# Design review: a nanobody against a BON domain-containing protein

The target is a BON domain-containing protein from an Armatimonadota bacterium.

Target sequence: MHKLRDKAITDIVRSRLSEDQDTSGQTIDVTVTEGDLFLVGWCDSTDQKISAVRIAKGAHGVRTVINNIRVRPAPRQSI

Starting nanobody (VHH), numbered sequentially along the chain: QVQLVESGGGLVQPGRSLRLSCAASGYTLSGKVVAWYRQAPGKQRELVASILGDDQINYADSVKGRFTISRDNGKNTVYLQMNSLKPEDTAVYYCNVPPGNYWGQGTQVTVSS

Predicted structure:
Amino acid sequence: MHKLRDKAITDIVRSRLSEDQDTSGQTIDVTVTEGDLFLVGWCDSTDQKISAVRIAKGAHGVRTVINNIRVRPAPRQSI
Amino acid sequence: QVQLVESGGGLVQPGRSLRLSCAASGYTLSGKVVAWYRQAPGKQRELVASILGDDQINYADSVKGRFTISRDNGKNTVYLQMNSLKPEDTAVYYCNVPPGNYWGQGTQVTVSS
């Protein structure tokens, strides 16, 4: 029962991350265990990290979000 | 093949300590997310502690200040040091690697007079 629910949450969050302009193109892995969602990977800015966490927290059935997204110290899109 | 083996469980009196080990084979734990879960009879499994790829650590509120998760990459092993054990800590403790959803068989911890 929980395995199917965890898979559904995983699929939804992965889909939303790939569609969002802030998080698409970033290497962020999503794993859900017992409703606990682990975000692992990196992105180019703190704003992108915040967006990824918001997307994960917005998924129905998520109990806890464990954020391990790292922000790269090197090339960031500058203006 | 990935194998996770927990050890270090046992029967102890309240206020005592135990150290659990999770040794991995077929999978390198360095740089990976590793979590400890526990399950008491009739309850859902609960996240106890996790150590993330950058060694950021998270604890359940019920164990903060008493439990410490750590990693020894040379031995491909993650530990859970459990101090000031209480009867409510009684459970089967499982090592979990969330990517790939790998689980060990669990080790029993019983805290009772």
């Amino acid at each position: 029962m929980h395995k199917l629910r965890d898979k559904a949450i995983t699929d939804i969050v992965r889909s939303r991350l790939s569609e969002d302009q802030d998080t698409s193109g970033q290497t962020i892995d999503v794993t859900v265990t017992e409703g606990d969602l682990f975000l692992v990977g990196w992105c180019d800015s703190t704003d992108q990290k915040i967006s990824a966490v918001r997307i994960a927290k917005g998924a129905h059935g998520v109990r806890t979000v464990i954020n391990n997204i790292r922000v790269r110290p090197a090339p960031r899109q500058s203006i | 093949q990935v194998q996770l083996v927990e050890s270090g469980g046992g029967l102890v009196q309240p206020g005592r300590s135990l150290r659990l080990s999770c040794a991995a084979s077929g999978y390198t734990l360095s740089g990976k997310v590793v979590a400890w879960y526990r399950q008491a009879p009739g309850k859902q499994r609960e996240l106890v502690a996790s150590i993330l790829g950058d060694d950021q650590i998270n604890y359940a509120d019920s164990v903060k200040g008493r439990f410490t998760i750590s990693r020894d990459n040379g031995k491909n092993t993650v530990y859970l040091q459990m101090n000031s054990l209480k009867p409510e800590d009684t459970a089967v403790y499982y090592c979990n690697v969330p990517p790939g959803n790998y689980w060990g068989q669990g080790t029993q911890v019983t805290v009772s007079s």

All structures and outcomes here are computed from models of the binding interface, not measured.

## 1. Mutant N96H/P99A

With N96H/P99A, both in the binder's CDR3, the modelled interface improves greatly. Asn96 only grazes target Thr33, a strand residue, whereas His96 rests against it and forms a hydrogen bond. Binder position 99 stays at the fringe of target Thr31 as either proline or alanine. Elsewhere, binder Val33 gains contact with target Asn68, while binder Tyr37 loses its hydrogen bond to the Thr33 backbone. Binder Leu52 and Asp54 also part from target Ile66 and Arg70, respectively.

A histidine ring offers both a flat surface and a polar partner, which plausibly suits threonine, but neither edit is tested alone. Both are carried forward.

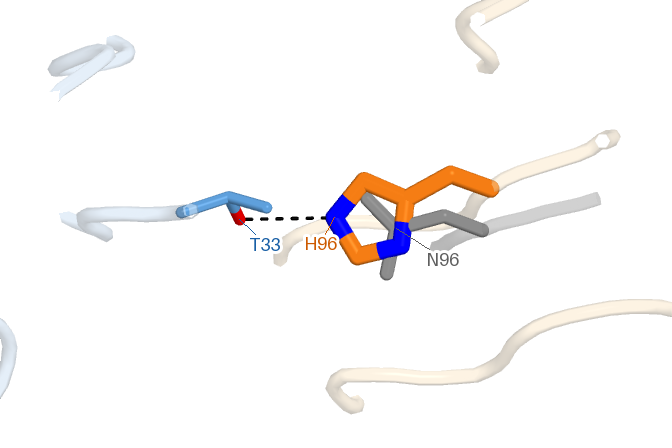
N96H beside target Thr33, with the old side chain in gray, the new one in orange and the target in blue. Dashes in these pictures mark polar contacts in a single prediction; the description keeps to bonds found in a majority of the models.

## 2. Mutant P98Y

P98Y, in CDR3, is predicted to be very harmful. In the best design so far, binder Pro98 lies against target Phe38, a common pairing of a compact, rigid ring with an aromatic one. The mutant cannot be placed reliably on the target, so its contacts are unknown. Tyrosine may be too large here, or the loop may need proline to hold its shape. Pro98 stays.

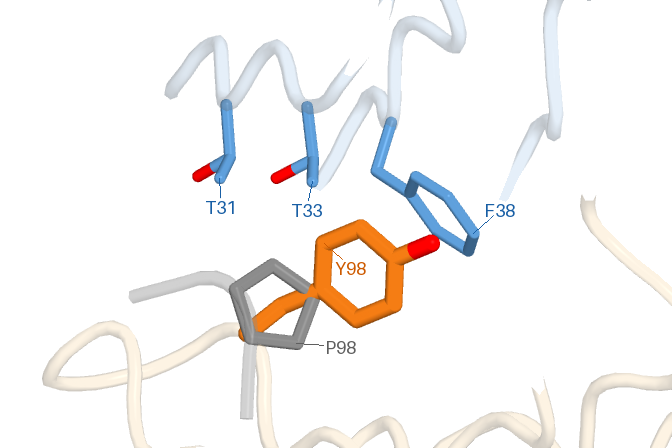
P98Y with target Thr31, Thr33 and Phe38.

## 3. Mutant N101D

Predicted binding is essentially unchanged by N101D in CDR3. Binder Asn101 has no consistent partner, while Asp101 forms a salt bridge with Lys3 on a target helix. Binder Tyr37 meanwhile loses its packing against target Asp36. That loss may offset the new ion pair, or the pair may be worth little once its charges give up some of their surrounding water. The edit is not kept.

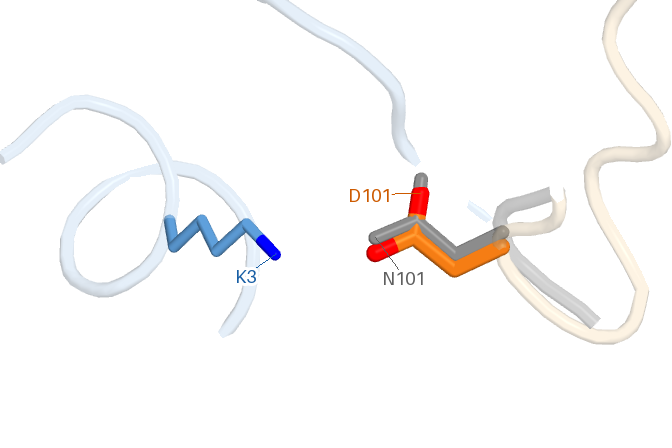
N101D and target Lys3.

## 4. Mutant L52Y

The CDR2 mutant L52Y is expected to be a stronger binder than the best design so far. Binder Leu52 touches target Asn68, and Tyr52 keeps that contact while extending to target Val40. The longer, flatter side chain probably covers this stretch of strands more fully. Further away, binder Arg45 gains a salt bridge with target Glu34, which may also contribute, and binder Val33 loses touch with Asn68. L52Y is carried forward.

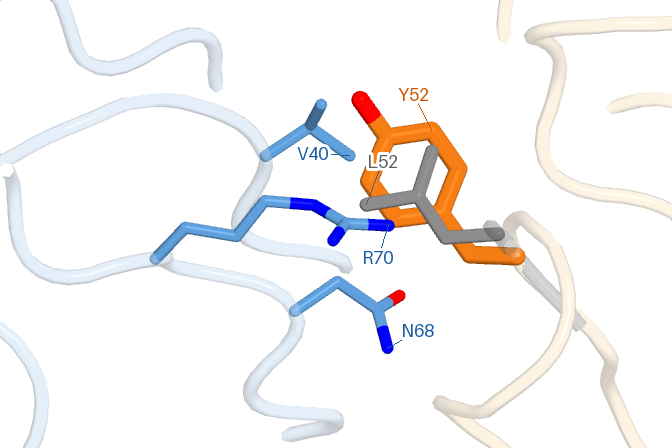
L52Y among target Val40, Asn68 and Arg70.

## 5. Mutant D55N

D55N, in CDR2, is predicted to be harmless but brings no gain. Binder Asp55 forms a salt bridge with target Arg70, and the neutral Asn55 finds no lasting contact. However, neighbouring binder Gln56 picks up hydrogen bonds to Arg70 and to the backbone of target Asn68. These may compensate for the lost charge pair. Asp55 is retained.

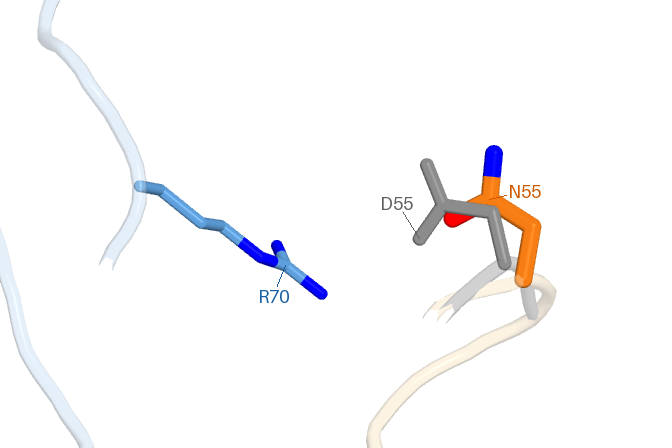
D55N and target Arg70.

## 6. Mutant S50W

The modelled interface deteriorates sharply with S50W in CDR2. Binder Ser50 sits just within reach of target Phe38 and Ile66. Trp50 makes fuller contact with Ile66, but binder Asn58 loses its own contact there, and binder Arg45 no longer packs against target Glu34. The likely reading is that the bulky indole disturbs its neighbours in a space better suited to a small residue. The edit is dropped.

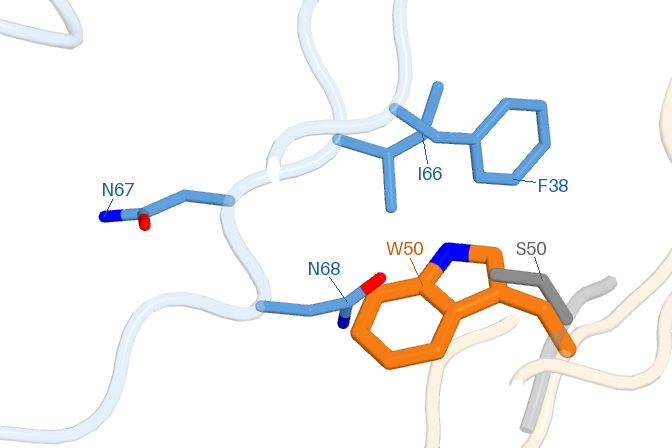
S50W with target Phe38, Ile66, Asn67 and Asn68.

## 7. Mutant N101D

N101D, now made in CDR3 of the design carrying Tyr52, leaves predicted binding about the same. Binder Asn101 brushes target Lys3, and Asp101 turns this into a salt bridge. No contact is lost elsewhere this time, which suggests that the ion pair itself adds little, as is common where water competes for the charges. Asn101 stays.

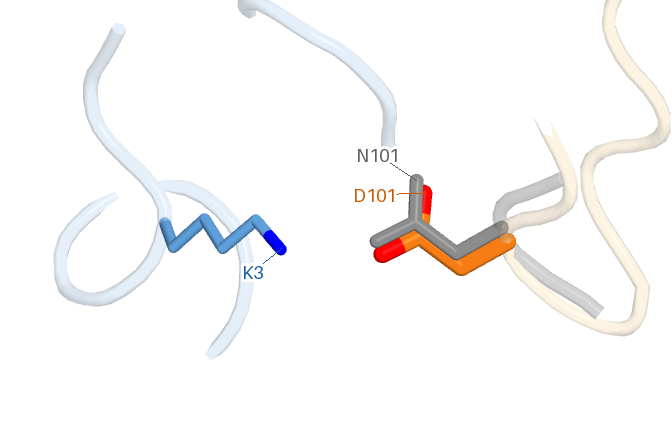
Target Lys3 shown with the N101D edit.

## 8. Mutant Q56M/N58Y

Predicted binding is improved by Q56M/N58Y, both in CDR2. Binder Gln56 lies against target Asn68, and Met56 reaches target Arg70 as well. Binder Asn58 contacts target Ile66, and Tyr58 spreads across both Ile66 and Thr64. In the framework, binder Leu47 gains contact with target Asp36.

Both edits replace an amide with a side chain that has more nonpolar surface. Methionine can lie along the carbon stem of an arginine, and tyrosine can cover branched strand residues, so broader packing is a reasonable explanation. The share due to each edit is unknown, and both are carried forward.

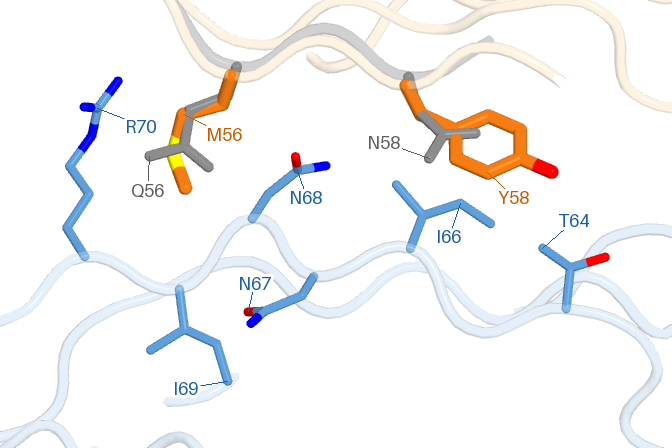
Q56M/N58Y with target Thr64 and the stretch from Ile66 to Arg70.

## 9. Mutant Y52K/M56Y

Y52K/M56Y, in CDR2, is expected to give a much weaker binder. In the best design so far, binder Tyr52 covers target Val40 and Asn68, and binder Met56 lies against Asn68 and Arg70. The mutant has no dependable bound arrangement to compare with this. Lysine would put a positive charge near target Arg70, and tyrosine may fit less readily than flexible methionine, but either explanation is conjecture. Neither edit is kept.

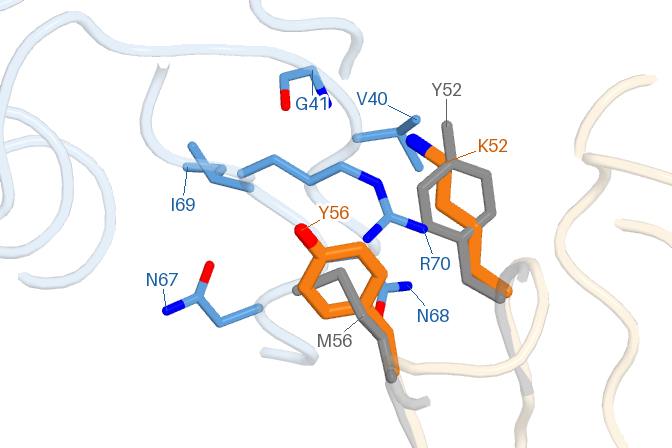
Y52K/M56Y laid onto the earlier design's pose, with target residues including Val40, Asn68 and Arg70.

## 10. Mutant Y52S/H96L

Combining CDR2 and CDR3 edits in Y52S/H96L greatly reduces predicted binding. Binder Ser52 still touches target Asn68 but falls short of Val40. Binder Leu96 stays against target Thr33, yet its side chain cannot make the hydrogen bond that histidine does. In the framework, binder Tyr37 shifts its packing from Thr33 to target Glu34, and binder Arg45 loses its salt bridge with Glu34. Each edit removes an interaction, so both may contribute. Tyr52 and His96 remain.

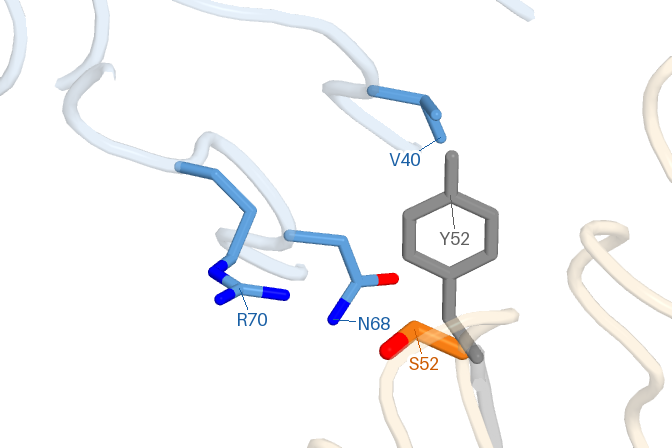
Y52S with target Val40, Asn68 and Arg70.

## 11. Mutant Y52R/P98D

Y52R/P98D, in CDR2 and CDR3, is predicted to be severely harmful. The edits replace binder Tyr52, which rests on target Val40 and Asn68, and binder Pro98, which rests on target Phe38. The resulting complex is too uncertain for new contacts to be read. Burying charges against valine and phenylalanine would probably be costly, though the effects of the edits cannot be separated. The mutant is set aside.

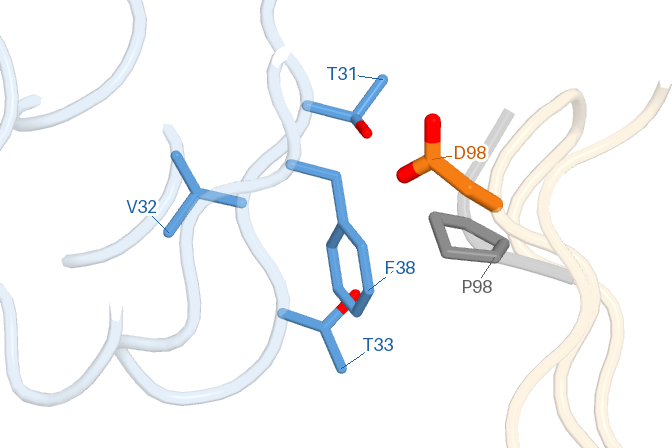
P98D superposed on the earlier design's pose, with target Thr31, Val32, Thr33 and Phe38.

## 12. Mutant V33Y/H96Q

With V33Y/H96Q, in CDR1 and CDR3, the modelled interface deteriorates markedly. Binder Tyr33 contacts target Phe38 just as Val33 does, and binder Gln96 preserves both the packing and the hydrogen bond of His96 with target Thr33. Binder Pro98 even gains contact with target Thr31. The contacts do not explain this result, and they show that keeping the same partners does not guarantee an equally good predicted fit. Neither edit is adopted.

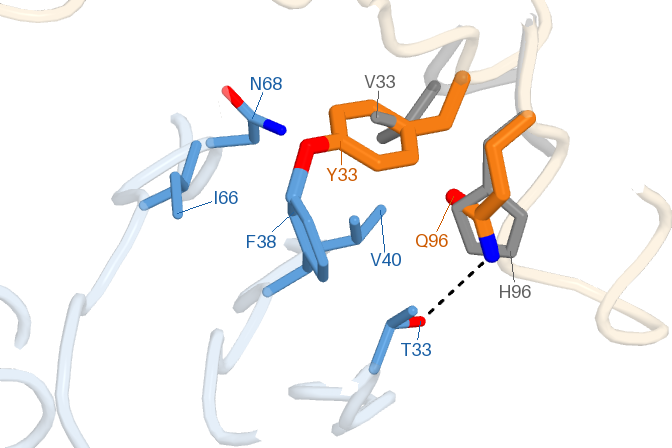
V33Y/H96Q with target Thr33, Phe38, Val40, Ile66 and Asn68.

## 13. Mutant Y52R/H96E

A far weaker binder is expected from Y52R/H96E, in CDR2 and CDR3. The modelling settles on no trustworthy placement, so it is unclear what replaces the contacts of binder Tyr52 with target Val40 and Asn68, or of binder His96 with target Thr33. Charge repulsion is one possibility: Arg52 would lie near target Arg70, and Glu96 would approach the region bearing target Glu34 and Asp36. The best design so far stands.

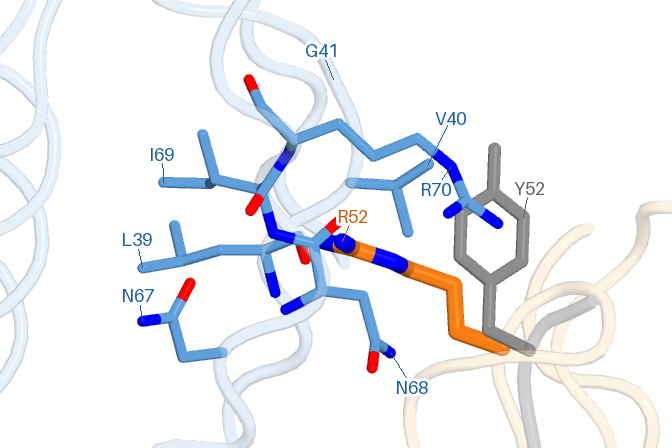
Y52R laid onto the earlier design's pose, with target Leu39 to Gly41 and Asn67 to Arg70.

## 14. Mutant S50I/P98V

Predicted binding is greatly reduced by S50I/P98V, in CDR2 and CDR3. Before the edits, binder Ser50 skims target Phe38 and Ile66, and binder Pro98 sits against Phe38. Afterwards, no reliable binding geometry emerges. Branched side chains might crowd Phe38, and losing proline might loosen CDR3. This agrees with S50W and P98Y, but does not show which edit matters more here. Both are discarded.

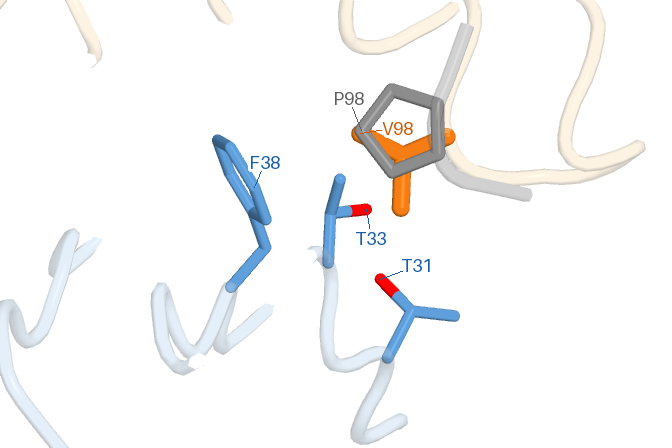
P98V overlaid on the earlier design's pose, with target Thr31, Thr33 and Phe38.

## 15. Mutant Y52V/Y58N

The CDR2 pair Y52V/Y58N is predicted to be harmful. Binder Val52 keeps contact with target Asn68 but gives up Val40, and binder Asn58 keeps target Ile66 but gives up Thr64. Binder Leu47 also loses contact with target Asp36. The shorter side chains surrender the extra surface that the tyrosines cover, which probably accounts for the decline. Both tyrosines stay.

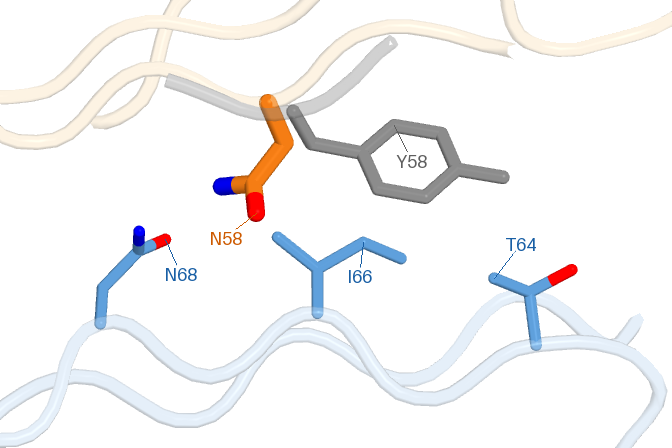
Y58N with target Thr64, Ile66 and Asn68.

## 16. Mutant Y52T

The modelled interface deteriorates with Y52T alone, in CDR2. Binder Thr52 stays against target Asn68 and adds a hydrogen bond to it, while binder Met56 gains contact with target Ile69. The reach to target Val40, however, is gone. This single edit suggests that the coverage of the tyrosine ring is worth more here than a new hydrogen bond from a short side chain. The edit is not kept.

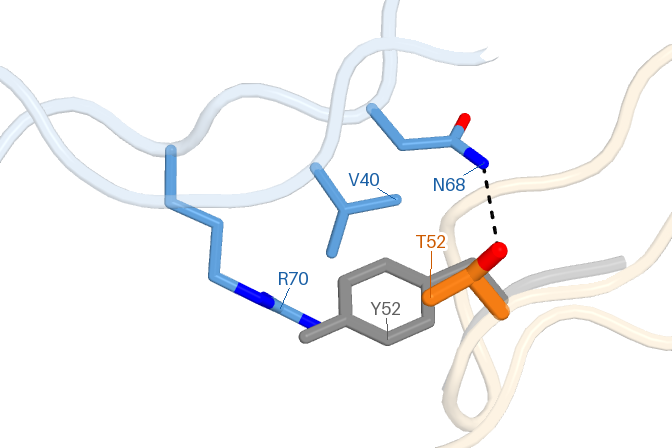
Y52T among target Val40, Asn68 and Arg70.

## 17. Mutant Y52W/Y58L

Y52W/Y58L, in CDR2, is expected to be a much weaker binder. Binder Trp52 retains the contacts with target Val40 and Asn68, extends to Gly41 and Arg70, and makes a backbone hydrogen bond with Arg70. Binder Val33 and Ala35 gain contact with target Val40 and Phe38, respectively. On the other hand, binder Leu58 touches target Ile66 without reaching Thr64, and binder Leu47 comes away from target Asp36 and Phe38.

The binder may be shifting at the expense of its framework packing, and either edit could be responsible. Reaching Val40 is evidently not enough by itself. Neither edit is carried forward.

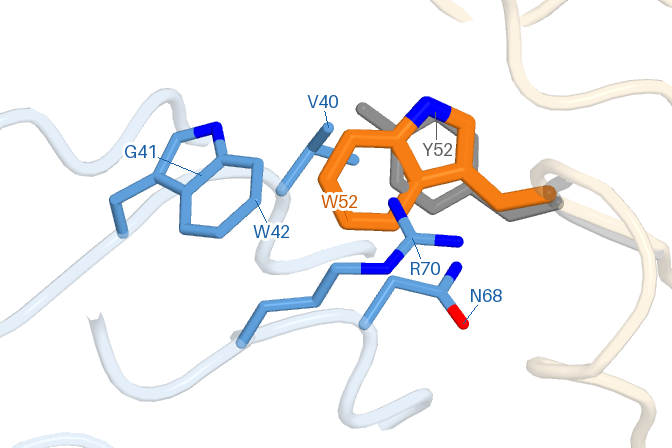
Y52W with target Val40, Gly41, Trp42, Asn68 and Arg70.

## The resulting design

The best design overall comes from mutant 8 and carries L52Y/Q56M/N58Y/N96H/P99A. Its predicted binding is greatly improved over the start, and its interface is modelled with confidence.

Final sequence: QVQLVESGGGLVQPGRSLRLSCAASGYTLSGKVVAWYRQAPGKQRELVASIYGDDMIYYADSVKGRFTISRDNGKNTVYLQMNSLKPEDTAVYYCHVPAGNYWGQGTQVTVSS

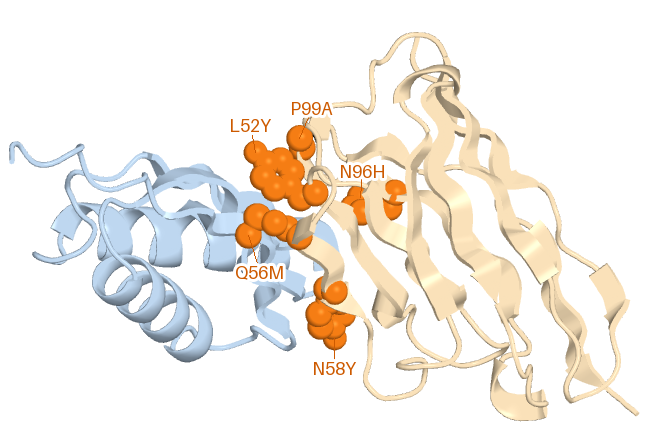
The whole final complex, with the target in pale blue, the binder in pale orange and the side chains that differ from the start as orange spheres.

## What the target wants from a binder

The predictions favor broad, uncharged side chains from CDR2 lying across the target's strands: binder Tyr52 on Val40 and Asn68, binder Met56 on Asn68 and Arg70, and binder Tyr58 on Thr64 and Ile66. Tyr52 has the clearest support, outperforming leucine and threonine in single edits, while Met56 and Tyr58 are favored as a pair. In CDR3, the models favor His96, introduced together with Ala99, for packing and hydrogen bonding at target Thr33. Around target Phe38 they favor compact binder residues: Pro98, Ser50 and, less certainly, Val33.

The binder's framework also carries part of the modelled interface. Its Tyr37 meets target Thr33 and Asp36, its Arg45 meets target Glu34 and Arg63, its Leu47 meets target Asp36, Phe38 and Ile66, and its Trp103 meets target Thr33. These positions are never edited, but several mutants with reduced predicted binding disturb their contacts.

The predictions argue against adding bulk at binder position 50, replacing Pro98 or shortening Tyr52. Positive charge at 52 and negative charge at 96 or 98 also fare badly, though only in combination with other edits. Salt bridges to target Lys3 or Arg70 can be gained or lost, respectively, with little predicted effect. Overall, the models favor wider coverage of the strands that leaves the close fit around target Phe38 intact.